The target is proline--tRNA ligase from Bacillota.

Target sequence: MKGVPVRLEVGPKDIENNQVVLARRDTGEKKIVSMDNLEAEVASLIADIQRNLLDKAANRRDEKTYSATDMETFEKELNETPGFVKAMWCGDRACEDAIKEKTGATSRCIPFEQEHISDICVCCGKKAKHMVYWGRAY

Starting minibinder sequence: GLVFNPYRISPHLLYVRVYLRLDMDVPADDPSNLVFIGRFYVRISNLRRLVRRVRMYIRRYLNQ

The two are predicted to dock like this:
Amino acid sequence: MKGVPVRLEVGPKDIENNQVVLARRDTGEKKIVSMDNLEAEVASLIADIQRNLLDKAANRRDEKTYSATDMETFEKELNETPGFVKAMWCGDRACEDAIKEKTGATSRCIPFEQEHISDICVCCGKKAKHMVYWGRAY
Amino acid sequence: GLVFNPYRISPHLLYVRVYLRLDMDVPADDPSNLVFIGRFYVRISNLRRLVRRVRMYIRRYLNQ
């Protein structure tokens, strides 16, 4: 899966052995970990990967933050970045489906630390519930 | 098999997409071999609970 820094794989053998395979996207390496250590191992791995990404971002000459309050701007910005566009969402599945149908973008992340961009859903204009990072599959 | 794709969205919170892996001989990152079954917001400390819950859910559907 593109854009996902860590993948957890759980097959029948892993279930029997109470283990999980952790795959990291940045190196392609895999590691078998016990379910008993899963949270610590995942937290450590995500932190390491985030550090790598932050280091790369700090080395970039120019990095734009993209956000949109309407569908026209939203689609335009999606065409300008391989990354994410921030936009508000009412929480209605119909709007998530409509965004995917019109732009190809899906909800990628609803952050715990919410940023208020607009009072209204980018799609339908009704009251927004969430700020969401939206992105295309590629 | 199952594939969990966690994405850290805050210091303690994960956004996790979950897929059913159809053929175990195909790479786990091949999208043609994955069936999306759900998305979850979970604290990192509860990741084991999520994994176990999804395993139980799929087992019930496969062992009908």

All structures and outcomes described here are computed predictions, and none has been measured in an experiment.

## Design 1: R8→I + I9→V + M24→E

Binder R8 and I9 lie in the first strand and M24 in a loop. Their contacts are unknown because the starting binder cannot be placed reliably on the target. Together, the mutations are predicted to boost binding, and this design becomes the template for further changes. I8 meets target I46 and E24 meets target P12, while V9 has no consistent partner. The hydrophobic pairing of isoleucines plausibly helps, but no single mutation can take the credit.

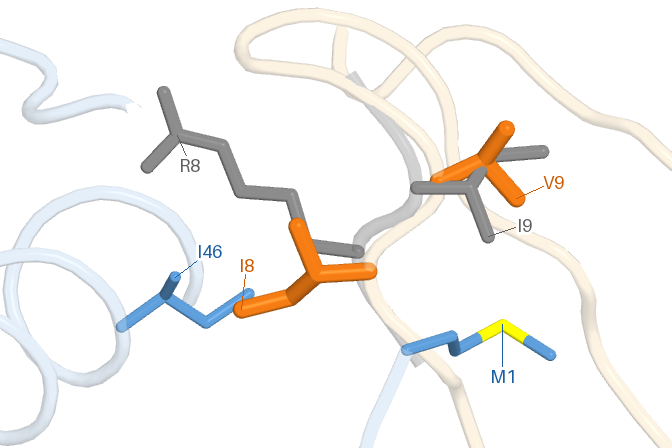
R8→I + I9→V near target M1 and I46, with old side chains gray, new ones orange and target residues blue. Here and below, any dashes link polar atoms that lie close in one sampled model; some don't hold up in repeat predictions, and the text doesn't count them.

## Design 2: I44→T

Binder loop residue I44 rests against target E39. With threonine, predicted affinity decreases, so I44 stays. The variant has no dependable placement, perhaps because the smaller, polar side chain offers too little hydrophobic surface.

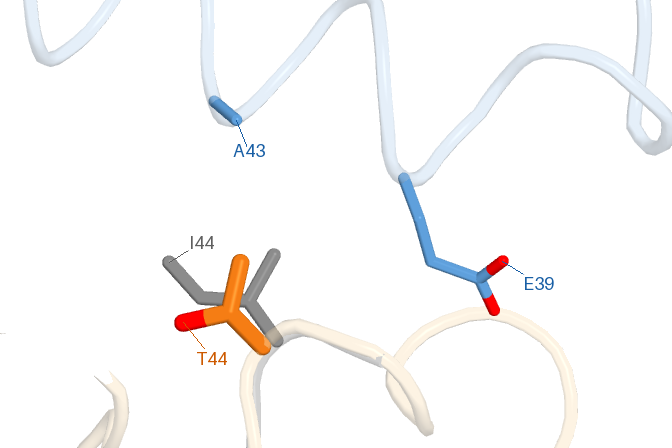
I44→T beside target E39 and A43.

## Design 3: I8→W

In the binder's first strand, I8 touches target I46. Tryptophan is predicted to boost binding greatly and enters the template. W8 keeps that contact, reaches target K2 and V4, and forms a backbone hydrogen bond with K2. The binder shifts, bringing its helix residues L47, L50 and V51 against target A43, V42 and L38, respectively. Some contacts are lost, including a salt bridge from binder R21 to target E9. The broad ring and the reseated helix probably both contribute by burying nonpolar surface.

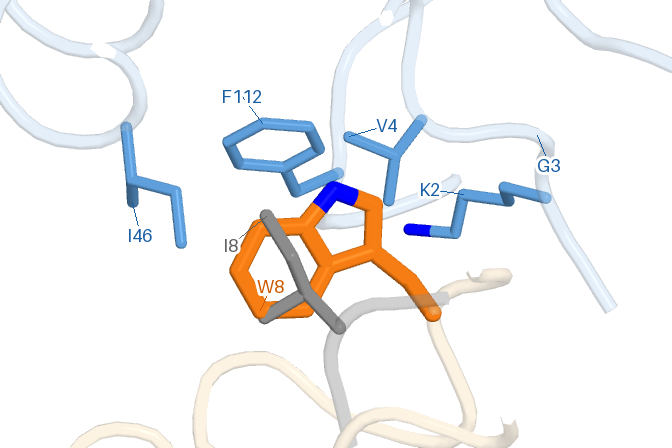
I8→W among target K2, G3, V4, I46 and F112.

## Design 4: E24→D

Binder loop residue E24 lies against target P12. Shortening it leaves predicted affinity about the same, and the template is kept. D24 still reaches P12, and binder R48 gains contact with target E39. Either acid seems long enough here.

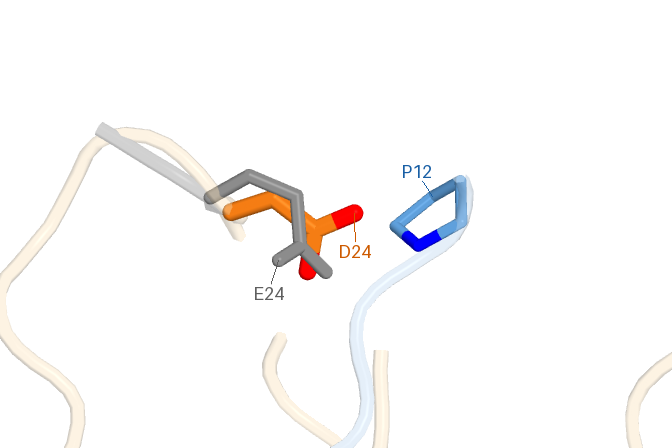
E24→D next to target P12.

## Design 5: F4→V

F4, in the binder's first strand, contacts target L8 and V10 and shares a backbone hydrogen bond with L8. Valine makes little difference to predicted binding and is not adopted. It loses V10 but keeps both interactions with L8, suggesting that strand pairing matters more here than the ring. Nearby contacts rearrange, and binder W8 loses its hydrogen bond to target K2.

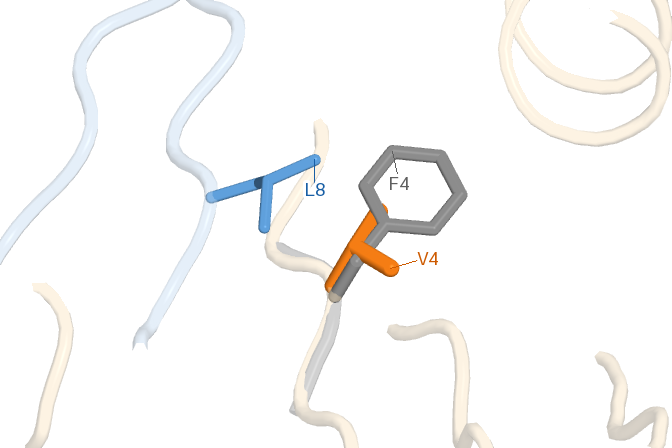
F4→V alongside target L8.

## Design 6: R55→Y

On the binder's helix, R55 leans on target M35 and forms a salt bridge with target D36. Predicted affinity decreases sharply with tyrosine, so R55 remains. No reliable complex emerges. Tyrosine is neutral and cannot replace the salt bridge, which is the likely cost.

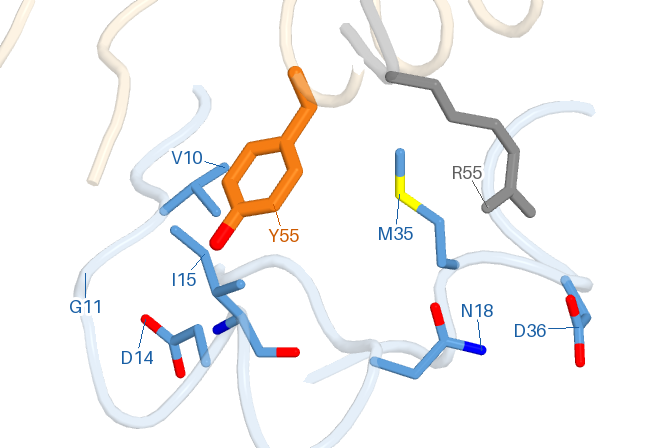
R55→Y with target residues including I15, N18, M35 and D36.

## Design 7: V54→K

The neighboring binder residue, V54, also touches target M35. Lysine is predicted to diminish binding severely and is discarded. The binder's position becomes uncertain, probably because a long, charged side chain suits this nonpolar patch poorly.

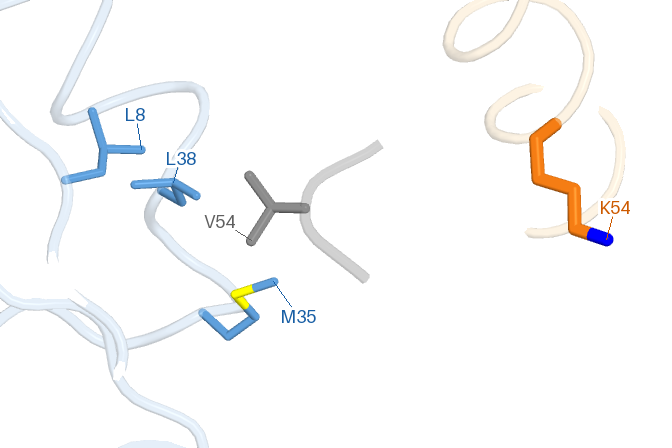
V54→K near target L8, M35 and L38.

## Design 8: L47→R

Binder helix residue L47 sits against target V42 and A43. Arginine brings a large decrease in predicted affinity, and the template stands. R47 keeps A43, contacts target E39 and hydrogen-bonds to its backbone, but loses V42. Binder P11 also picks up target H130. These gains apparently cannot repay the lost hydrophobic fit between the helices.

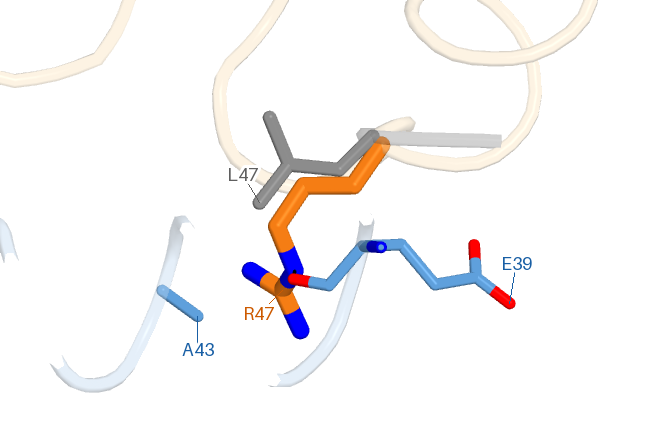
L47→R beside target E39 and A43.

## Design 9: V9→I

In the current template, first-strand residue V9 touches target M1. Restoring isoleucine leaves predicted binding essentially unchanged, so valine stays. I9 makes no lasting target contact, which suggests that the M1 contact is worth little.

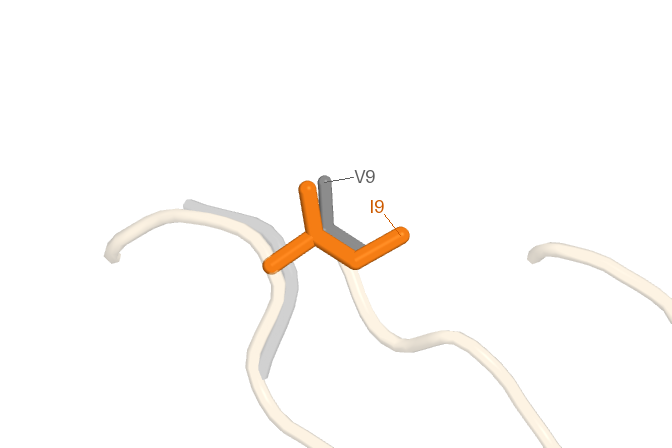
V9→I on the binder.

## Design 10: L14→F

L14, in the binder's second strand, only grazes target V4 and I46. Phenylalanine is predicted to diminish binding greatly and is rejected. The variant cannot be positioned with confidence. Such faint contacts do not explain the loss, though the ring might crowd the interface or the binder's own fold.

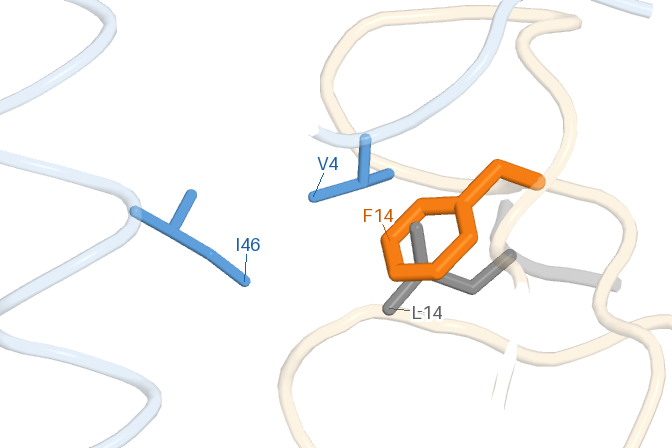
L14→F near target V4 and I46.

## Design 11: D29→E

Binder loop residue D29 is just within reach of target R7. Predicted affinity holds roughly steady with glutamate, and D29 is retained. E29 forms a salt bridge with R7 but also approaches the negative charge of target E9, so attraction and repulsion may cancel.

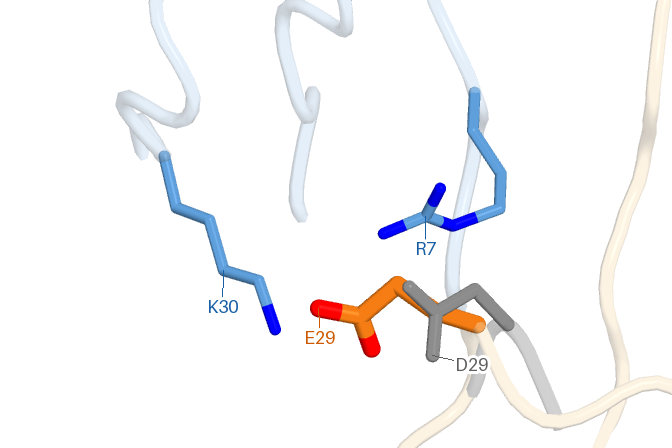
D29→E with target R7 and K30.

## Design 12: Y61→R

Near the end of the binder's helix, Y61 rests on target I15. Predicted affinity decreases steeply with arginine, leaving the template as it is. R61 finds no stable partner, and the binder shifts. Despite new contacts elsewhere, its L47, L50 and V51 leave target A43, V42 and L38. The aromatic ring may help hold the whole helix in place.

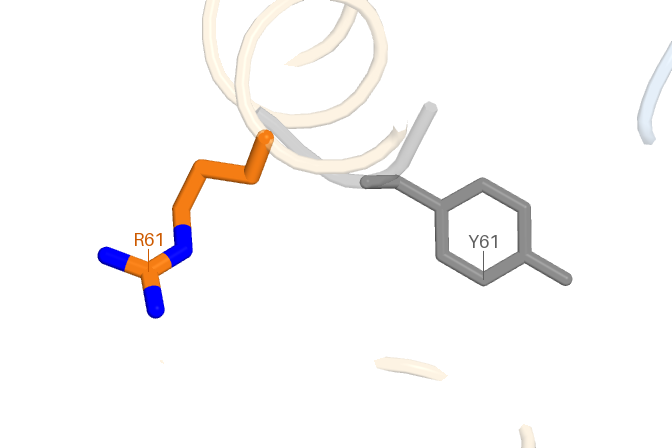
Y61→R on the binder.

## Design 13: R48→Y

Binder helix residue R48 makes only glancing contact with target E39. Tyrosine is predicted to diminish binding substantially, so arginine is kept. The variant lacks a well-defined binding mode. The original contact is too slight to account for this, although longer-range attraction to E39 could matter.

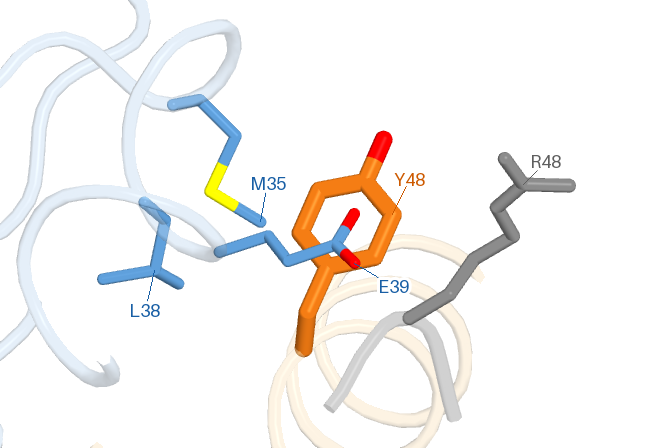
R48→Y near target M35, L38 and E39.

## Design 14: L62→I

L62, on the binder's helix, contacts target I15. Its isomer gives about the same predicted affinity and is not carried forward. I62 still meets I15, so this site seems to accept either hydrophobic shape.

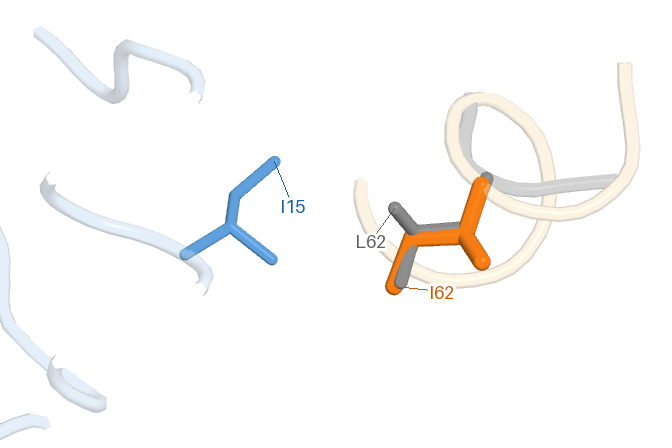
L62→I next to target I15.

## Design 15: W8→M + D29→Q + V54→W

In the template, strand residue W8 engages target K2, V4 and I46, loop residue D29 brushes target R7, and helix residue V54 meets target M35. The combination causes a large decrease in predicted affinity and is dropped. No trustworthy placement is found. Removing the ring at position 8 or adding bulk at 54 could be responsible, but the three effects cannot be separated.

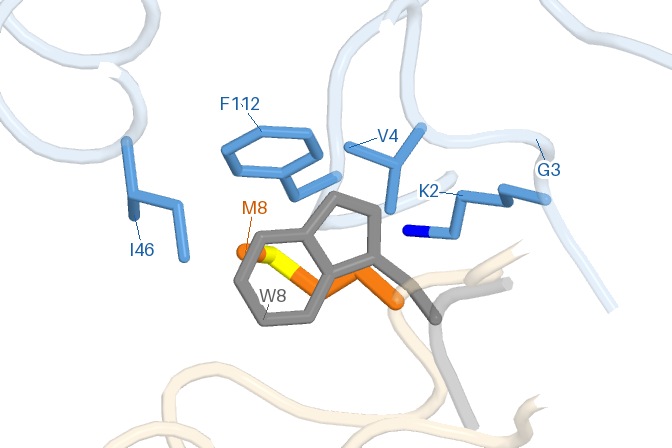
W8→M among target K2, G3, V4, I46 and F112.

## Design 16: P6→L

P6, in the binder's first strand, touches target V4 and V6 and has a backbone hydrogen bond with V4. Predicted affinity increases with leucine, which joins the template. L6 bonds to the backbone of target V6 instead and contacts target V6 and L8. Binder N5 and Y7 now meet target V4, while W8 gains target P5 and gives up V4 and the K2 hydrogen bond. Unlike proline, leucine has a backbone NH to donate, which probably improves strand pairing.

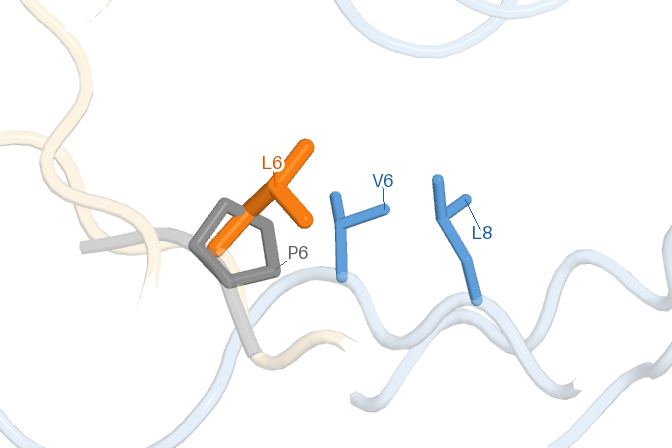
P6→L alongside target V6 and L8.

## Design 17: Y61→R

In the template carrying L6, helix residue Y61 still lies against target I15. Arginine is again predicted to diminish binding greatly, and tyrosine stays. R61 has no persistent target contact, and the binder moves. A salt bridge forms between its R21 and target E9, but contacts such as binder I44 with target I46 disappear. The repeated loss supports the idea that I15 needs a hydrophobic partner.

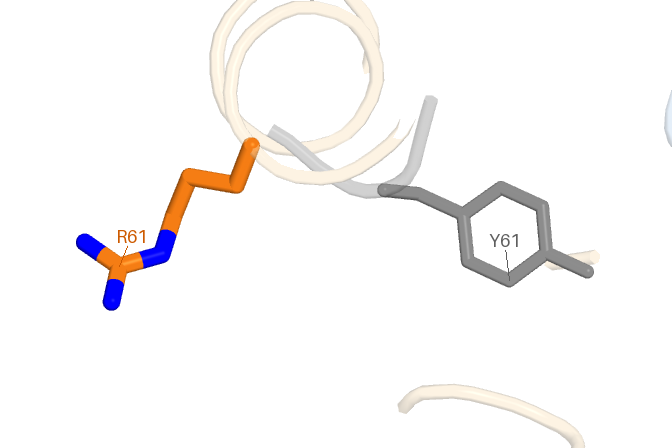
Y61→R on the binder, seen close up.

## What the predictions favor

The best binder overall is design 16, carrying P6→L + R8→W + I9→V + M24→E. Its interface is confidently modelled, and its predicted affinity is far above that of the start.

Final sequence: GLVFNLYWVSPHLLYVRVYLRLDEDVPADDPSNLVFIGRFYVRISNLRRLVRRVRMYIRRYLNQ

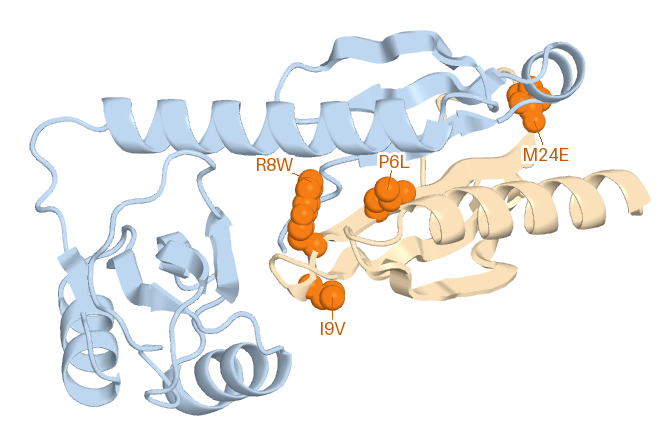
The final complex, with the target pale blue, the binder pale orange and side chains that differ from the start as orange spheres.

The predictions favor a binder that pairs with the target's strand and lays a helix against the adjoining nonpolar surface. Binder L2, F4 and L6 make backbone hydrogen bonds with target V10, L8 and V6. Position 6 prefers leucine to proline, and position 8 favors a large aromatic side chain against target I46 and I49.

Along the binder's helix, hydrophobic L47, L50, V51 and V54 cover target A43, V42, L38 and M35, while I58, Y61 and L62 gather around target I15. Arginine is favored at 55, opposite target D36, and at 48, near target E39.

Conservative changes at binder positions 4, 9, 24, 29 and 62 are tolerated without clear benefit. The predictions argue against positive charge at 47, 54 or 61, a small polar residue at 44, phenylalanine at 14, and tyrosine at 48 or 55.